# Swapping side chains on a minibinder for a Mucorales methyltransferase

The surface this binder covers is a largely hydrophobic patch of helices, loops and a little strand on an S-adenosyl-L-methionine-dependent methyltransferase from Mucorales. The binder is a helical protein of 82 residues. All structures and effects on binding described here are computed, and none has been measured.

Target sequence: MTQVKKMKITAKKADGTIVEQQVTPNNFDTSSIWGQVADRYDSEIGWDEKVMGIGLLRRWLVGQAKGDVLEVSTGTGRNFDYYKPNQVDSLTVTDDHPSMLQAAQSKFKQYQTKFHNTFVSFQSANVDRPESLEKKRYDTVVDTFGLCSCGDPAGALVSMADACKSDESRILLLEHGRSHYDWLNRLLDTNVDQHVKKWGCWWNRSIMDLFEEDRVKEKVEIVSVSRWHFGTTCYVVAKPRKLRLICIVASSPLSACIIFD

Starting binder: MTIEELAEKILEYLPEKDRERFLYYYNLAKYYLKSGGDDDMFSFHFWNMAEVLVEYFDKNPDDDFIILFFKLMKEMIEEMRR

This is the structural model for those sequences.
Amino acid sequence: MTQVKKMKITAKKADGTIVEQQVTPNNFDTSSIWGQVADRYDSEIGWDEKVMGIGLLRRWLVGQAKGDVLEVSTGTGRNFDYYKPNQVDSLTVTDDHPSMLQAAQSKFKQYQTKFHNTFVSFQSANVDRPESLEKKRYDTVVDTFGLCSCGDPAGALVSMADACKSDESRILLLEHGRSHYDWLNRLLDTNVDQHVKKWGCWWNRSIMDLFEEDRVKEKVEIVSVSRWHFGTTCYVVAKPRKLRLICIVASSPLSACIIFD
Amino acid sequence: MTIEELAEKILEYLPEKDRERFLYYYNLAKYYLKSGGDDDMFSFHFWNMAEVLVEYFDKNPDDDFIILFFKLMKEMIEEMRR
């Protein structure tokens, strides 16, 4: 795994062990400001999620996580209530923003007893940069509402698939998406600039269309989809696609293999 | 307008099949608003109720209906906050 530029923040594991994490200087320079923003952000999201019933969806989705678990784009750590620690051997919690990760780490203090038999670590990672995630490591990858903030959400899905151990791994997604009603999508499009400015989130993205892009289709297979709130909340269970290797023997001893899906 | 008054006006638009589905979710959503404040159960039934109405609206666009729909949603969410 190739590290990006060195800048460190301190993260604390569930057992109290301290680890250093790589962050950019710009992220660190604003960490105290982001800390205050993260607290306000968490409070405001709490009400919206209560109204939308997101807690129930998180319970159903995150409750499936097992084995070695990677959570990307954790934000302020809103999923800790929903993991079942008796089936989670390790939980690696990641976010690109130092103040978000710090807020998640602070929140985790109230969950230390719950996770006393789970190896929990907090690491800086950016899903837009595939080198920031350890490959072939995890039984479960979890992303809740992270794709709407990605610069390259298709690349993020590929990175999550690459982080999976095998085709028995699962990618658990709860994401914003477009409605299946055209009239509602017109309303979403009208208001998207204000929402992006306030929350850093492109809530009108066509998240389900990402799975039809060639680079995602090659790496990721949908297991199940459930759409909520007129289609604007996408509940997706996916898995990394098994590679098929079909060797074609040419007339040369330097045979080429063609991979088909 | 009260939640009940909005619901009664909405019922005037709905054919019998949609009325049954709406009332099922509407009554359960109202139940969970009052009995102990189970926010997850309220939200589940509330959004299923909303889906019935939006499915109807998509096939039967009507400006007065959609206004009633948004007013009902607003009032029920505000009651949740209280």
């Amino acid at each position: 795994m190739t590290q990006v530029k060195k800048m460190k923040i301190t993260a604390k594991k569930a057992d109290g062990t301290i680890v250093e994490q790589q962050v950019t200087p710009n992220n660190f320079d604003t960490s105290s400001i982001w800390g205050q923003v993260a607290d306000r952000y968490d409070s405001e999201i709490g009400w919206d999620e209560k109204v939308m019933g997101i807690g129930l969806l998180r319970r159903w989705l995150v409750g499936q996580a097992k084995g070695d678990v990677l959570e990307v784009s954790t934000g302020t750590g809103r999923n800790f209530d929903y993991y079942k620690p008796n089936q989670v051997d390790s939980l690696t919690v990641t976010d690109d923003h130092p103040s978000m990760l710090q807020a998640a780490q602070s929140k985790f203090k109230q969950y230390q007893t719950k996770f006393h038999n789970t190896f929990v670590s907090f690491q800086s990672a950016n899903v837009d940069r595939p080198e920031s995630l350890e490959k072939k490591r995890y039984d479960t990858v979890v992303d809740t509402f992270g794709l709407c903030s990605c610069g390259d959400p298709a690349g993020a899905l590929v990175s999550m698939a690459d982080a999976c151990k095998s085709d028995e791994s699962r990618i658990l997604l709860l994401e914003h998406g477009r409605s299946h009603y055209d009239w509602l999508n017109r309303l979403l499009d009208t208001n998207v600039d204000q929402h992006v400015k306030k929350w850093g989130c492109w809530w009108n993205r066509s998240i389900m269309d990402l799975f039809e892009e060639d680079r995602v289709k090659e790496k990721v297979e949908i297991v199940s989809v459930s759409r909520w709130h007129f289609g604007t909340t996408c509940y997706v269970v996916a898995k990394p696609r098994k590679l098929r290797l079909i060797c074609i023997v040419a007339s040369s001893p330097l045979s080429a293999c063609i991979i088909f899906d | 307008m009260t939640i009940e008054e909005l619901a009664e006006k909405i019922l005037e638009y709905l054919p019998e099949k949609d009325r049954e589905r709406f009332l099922y979710y509407y009554n359960l959503a109202k139940y969970y608003l009052k009995s102990g404040g189970d926010d997850d159960m309220f939200s589940f039934h509330f959004w299923n109720m909303a889906e019935v109405l939006v499915e109807y609206f998509d096939k039967n666009p009507d400006d007065d209906f959609i206004i009633l729909f948004f007013k009902l949603m607003k009032e029920m969410i505000e009651e949740m906050r209280r």

On one side of the patch, the target offers the basic K50 and R59 among the greasy W47, V51, M52 and L56. On the other it presents the rings of Y181, W183 and F230. The binder lays its third helix across both, with its fourth helix alongside. Both chains have a W47, so I specify which is meant. Each mutant is built on the best design so far and compared with it.

## D40F

Binder D40, in the third helix, rests against target L56 and forms a salt bridge with R59. With phenylalanine here, the mutant scores below the starting design.

F40 still touches L56, but the salt bridge is gone, and binder F44 loses its hold on target L56 and W60. The ring probably costs a useful charge pair and disturbs its neighbour as well.

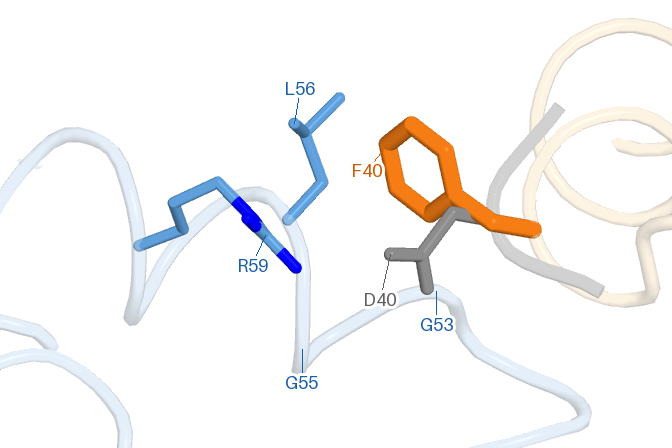
D40F beside target L56 and R59, with the old side chain in gray, the new one in orange and target residues in blue. Throughout, dashed lines are the polar contacts of just the one model drawn; some don't hold up in repeat predictions, and the text doesn't count them.

## M80I

Near the end of the fourth helix, binder M80 lies against target W47, K50 and V51. The isoleucine mutant scores lower than the start.

I80 makes no consistent contact with the target, and the binder shifts position. Methionine is long and flexible, and the shorter, branched isoleucine likely cannot reach the same surface.

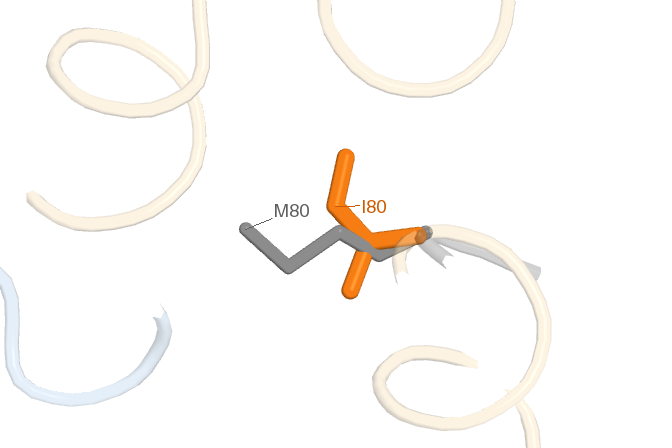
M80I, with the old binder laid onto the new pose and no target residue near enough to draw.

## S43D/E51I/V54I

These swaps all fall in the third helix. Binder S43 hydrogen-bonds to the backbone of target K50 and V51, binder E51 bonds to Y181 and leans on F230, and binder V54 sits among Y181, W183 and F230. The mutant scores far below the start.

No reliable binding pose emerges, so there are no new contacts to read. A charge pressed against the target backbone, a lost hydrogen bond at 51 and extra bulk at 54 could each contribute.

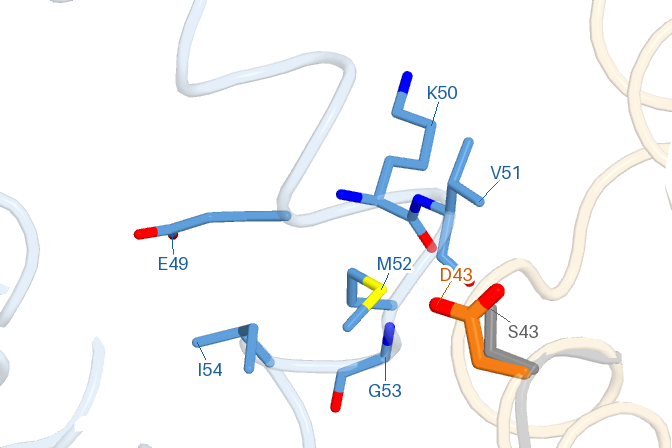
S43D near target K50, V51 and M52, with the mutant laid onto the earlier design's pose.

## F57I

Binder F57, further along the third helix, packs against target W183. Replacing it with isoleucine puts the score below that of the starting design.

I57 still meets W183, and binder D58 gains packing and a hydrogen bond there, evidently without making up the difference. I suspect a flat ring suits the tryptophan better than a branched aliphatic group does.

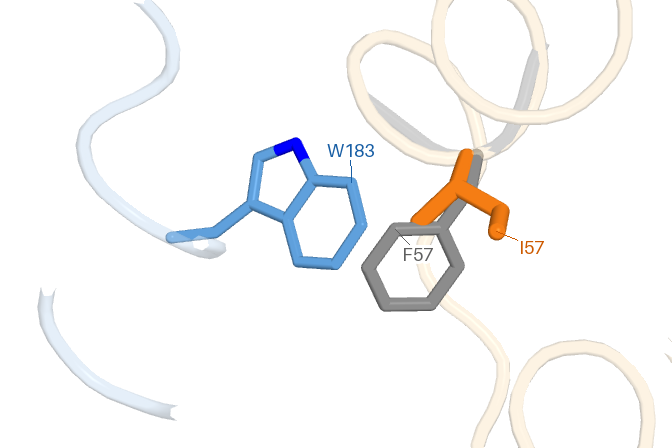
F57I next to target W183, with the old binder laid onto the new pose.

## D39E/W47S/V54I

Binder D39 forms a salt bridge with target K50. Binder W47 hydrogen-bonds to the backbone of target V51 and packs against M52, H229 and F230, while binder V54 faces the aromatic cluster. Together the swaps score far below the start.

The binder has no trustworthy placement. Shrinking a central tryptophan to serine is the obvious suspect, though this mutant cannot separate it from the other swaps.

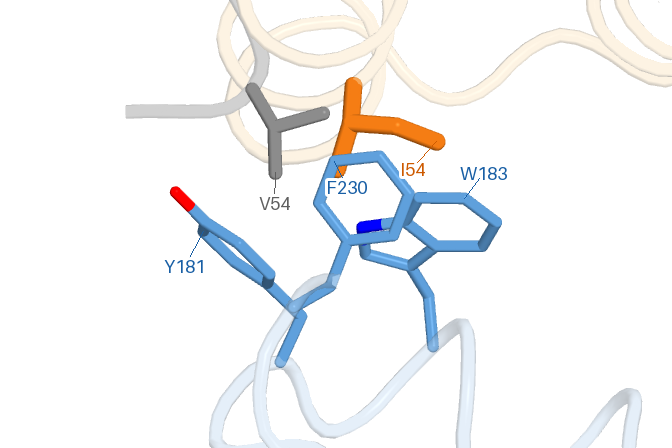
V54I among target Y181, W183 and F230.

## E55N

Binder E55, in the third helix, only grazes target Y181. The asparagine mutant scores about level with the start, which remains the best design so far.

N55 brushes Y181 just as lightly. At this edge of the interface, the negative charge seems to matter little.

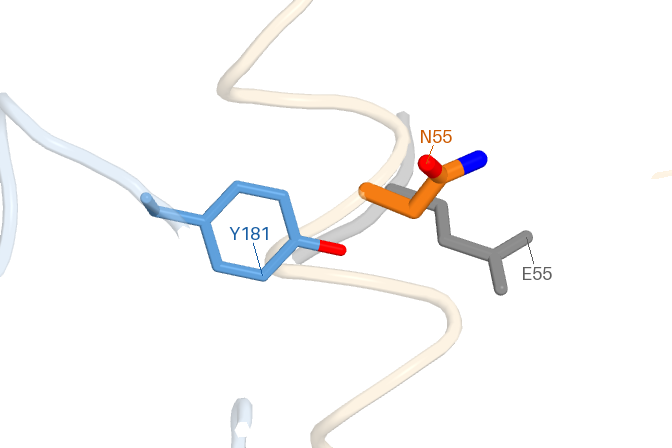
E55N beside target Y181.

## D39W

Binder D39 both packs against target K50 and pairs with its charge. Tryptophan here leaves the score essentially unchanged, and the swap is not kept.

W39 retains the packing without the salt bridge. Elsewhere, binder E51 gains a hydrogen bond to the backbone of target F230, and binder D58 one to W183. Either the salt bridge is worth little, or these bonds and the ring lying against lysine compensate for it.

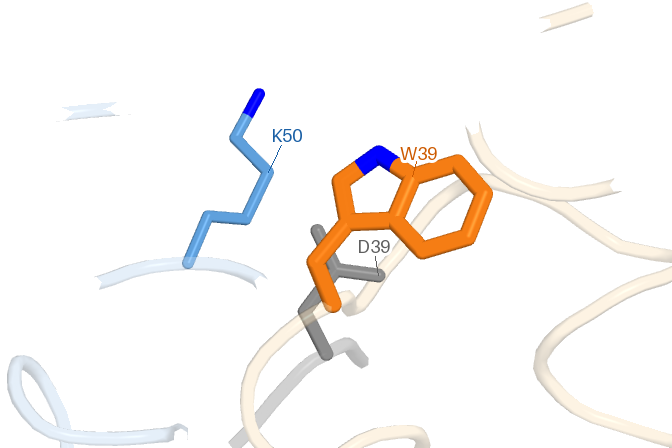
D39W against target K50.

## F57T

This swap puts a small, polar threonine in place of binder F57, the ring that meets target W183. It scores below the starting design.

T57 keeps contact with W183, binder D58 hydrogen-bonds to that tryptophan, and binder F70 reaches target L187. As with isoleucine, added contacts nearby do not appear to replace a broad aromatic face.

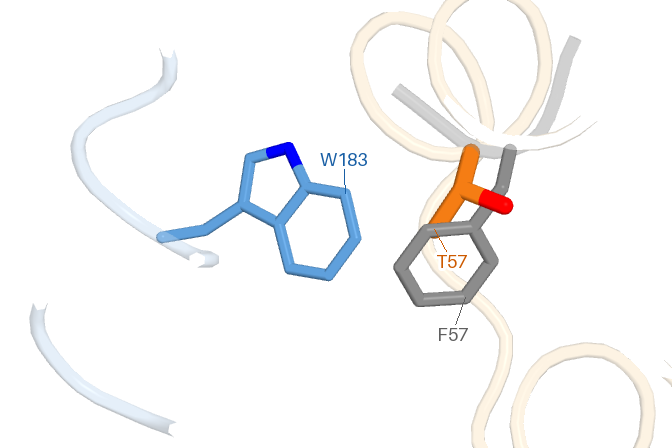
F57T next to target W183.

## W47Y

Binder W47 sits mid-interface against target M52, H229 and F230, with a hydrogen bond to the backbone of V51. The tyrosine mutant scores far below the start.

Y47 touches the same side chains but loses the backbone bond. Binder M80 also lets go of target W47, while binder I66 picks up W183. Tryptophan probably supplies both the right shape and a well-placed ring NH, which tyrosine cannot reproduce.

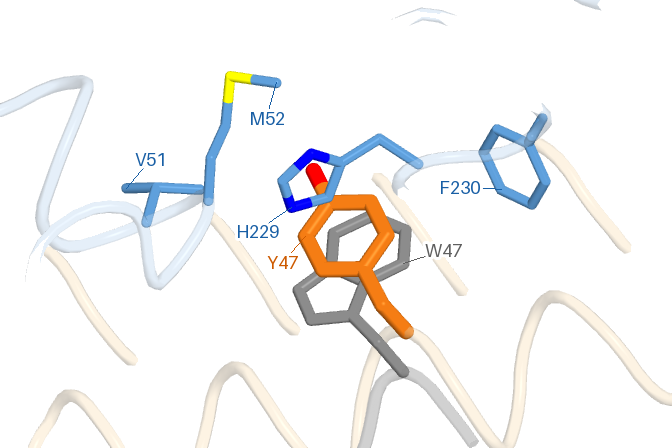
W47Y among target V51, M52, H229 and F230.

## F70Y

Binder F70, in the fourth helix, has no persistent contact with the target. As tyrosine it scores on a par with the start, and is not carried forward.

Y70 likewise makes no steady contact, so its hydroxyl seems to have little to do. The bond from binder D58 to target W183 appears again, with no evident benefit.

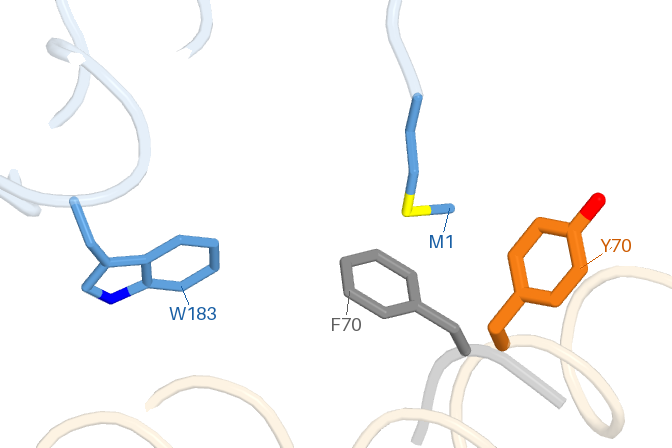
F70Y with target M1 and W183.

## V54A

Binder V54 is nestled among target Y181, W183 and F230. Trimmed to alanine, it scores above the start, and this mutant becomes the best design so far.

A54 still touches the same rings. Binder E51 now also hydrogen-bonds to target H180 and packs against Y181, and a backbone hydrogen bond links binder E55 with Y181. The smaller side chain likely lets the helix settle closer to this loop.

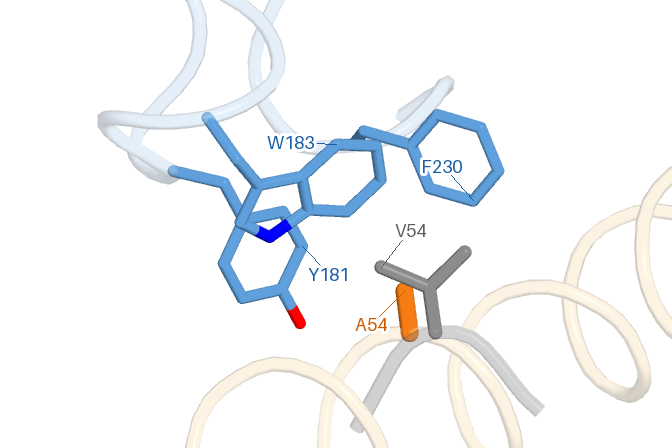
V54A among target Y181, W183 and F230.

## F44D/A54Q/D58L

On the V54A background, binder F44 packs against target L56, W60 and W228, binder A54 against the aromatic cluster, and binder D58 against Y181. This mutant scores far below the best design so far.

It yields no dependable pose. Aspartate at 44 would put a charge on a hydrophobic surface, and glutamine would refill the space at 54, but no single swap can be assigned the blame.

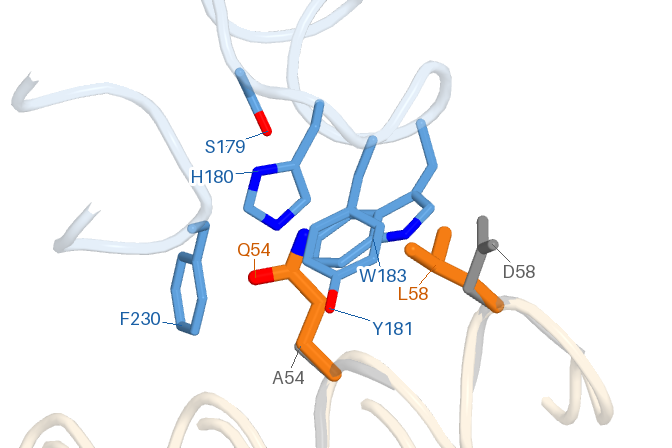
A54Q and D58L near target H180, Y181, W183 and F230, with the mutant laid onto the earlier design's pose.

## E51Q

Binder E51 hydrogen-bonds to target H180 and Y181 and packs against Y181 and F230. Glutamine, similar in size but neutral, scores below the V54A design.

Q51 keeps only the bond to Y181, and the backbone bond between binder E55 and Y181 disappears. The carboxylate, a stronger hydrogen-bond acceptor, seems better suited to holding this loop.

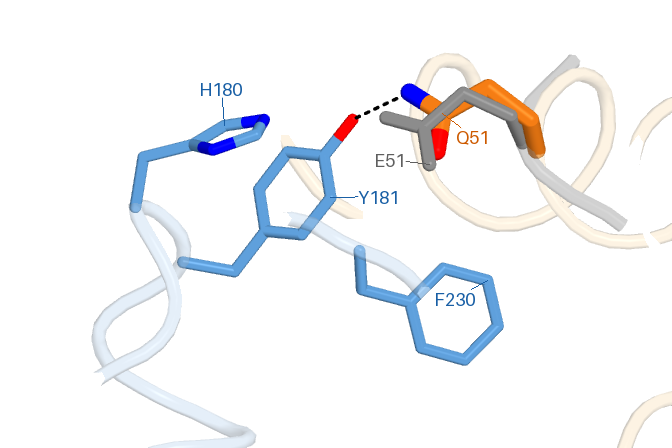
E51Q near target H180, Y181 and F230.

## D39N/A54K/F57V

Here the swaps replace binder D39, the partner of target K50, binder A54 in the aromatic cluster, and binder F57 on W183. The score lands far below the best design so far.

The modelled placement is too uncertain to interpret. A long, charged lysine at 54 and the loss of the ring at 57 both fit the earlier trends, although neither is isolated here.

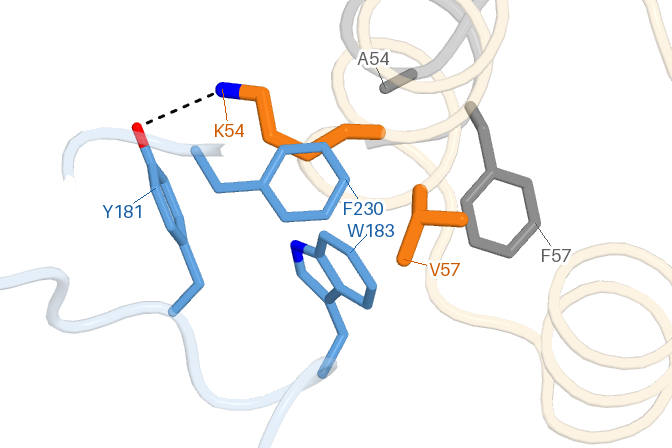
A54K and F57V near target Y181, W183 and F230.

## D58K

Binder D58, late in the third helix, rests against target Y181. Reversing its charge with lysine scores below the V54A design.

K58 still packs against Y181, so the contacts do not explain the drop.

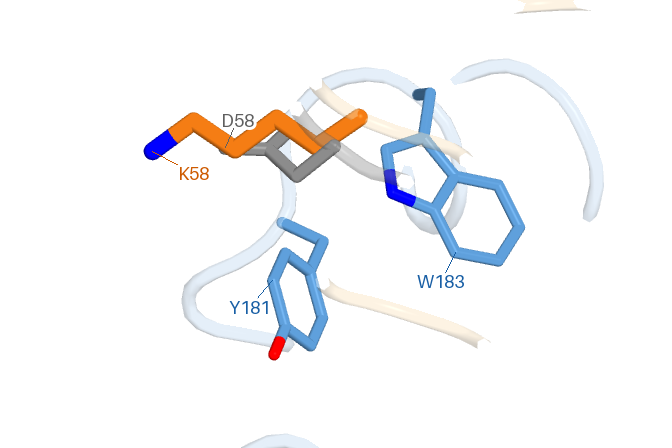
D58K beside target Y181 and W183.

## S43A/F57Y/I67S

Binder S43 hydrogen-bonds to the backbone of target K50 and V51, binder F57 lies on W183, and binder I67, in the fourth helix, has no regular target contact. This mutant scores above the V54A design, and all three swaps are kept.

A43 only skims target K50, V51, M52 and G53. Y57 keeps a ring on W183, and S67 stays off the target. The serine's hydrogen bonds are lost, as is the backbone bond between binder E55 and Y181, so the contacts at these positions do not account for the gain. The credit belongs to the combination.

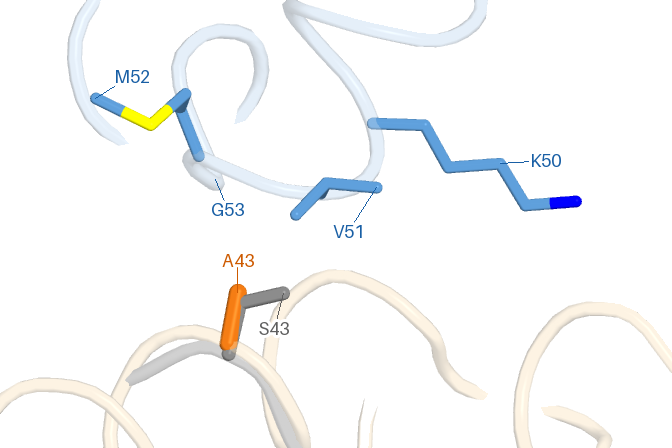
S43A near target K50, V51, M52 and G53.

## The design S43A/V54A/F57Y/I67S

The best design overall carries these four swaps. It scores far above the start, and its interface is predicted with confidence.

Final binder: MTIEELAEKILEYLPEKDRERFLYYYNLAKYYLKSGGDDDMFAFHFWNMAEVLAEYYDKNPDDDFISLFFKLMKEMIEEMRR

In this model, binder D58 packs against and hydrogen-bonds to target W183. The fourth helix also contributes more, with binder I66 on W183, F69 and M73 on F230, and F70 on L187.

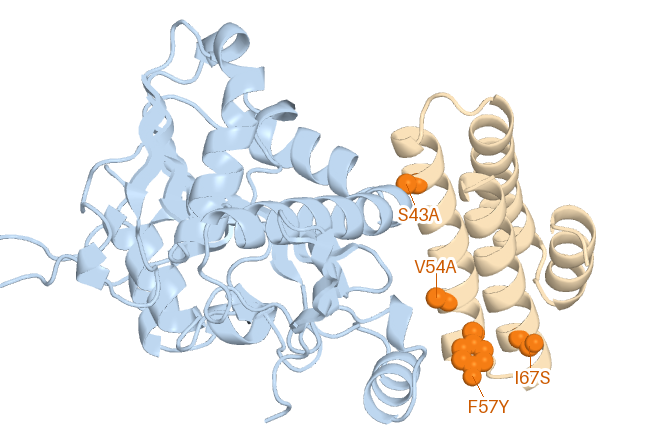
The whole final complex, with the target in pale blue, the binder in pale orange and side chains that differ from the start as orange spheres.

## What this target wants

The predictions favor tryptophan at binder position 47, bonded to the backbone of target V51 and packed against M52, H229 and F230. Even tyrosine is a poor substitute. They also favor a long, flexible methionine at 80 and an aspartate at 40 to pair with target R59. Binder F44 covers target L56, W60 and W228, though it is never swapped alone.

Against target H180, Y181, W183 and F230, the modelled preference is for glutamate at binder position 51, a small alanine at 54, an aromatic ring at 57, and aspartate over lysine at 58. Binder positions 39, 55 and 70 tolerate the single swaps tried, and 43 can do without its hydroxyl, at least alongside F57Y/I67S.

The changes to avoid for predicted binding are branched replacements at 57 and 80, removal of the acids at 40 and 51, and probably bulk at 54 or charge at 43 and 44, although those last are seen only in combination.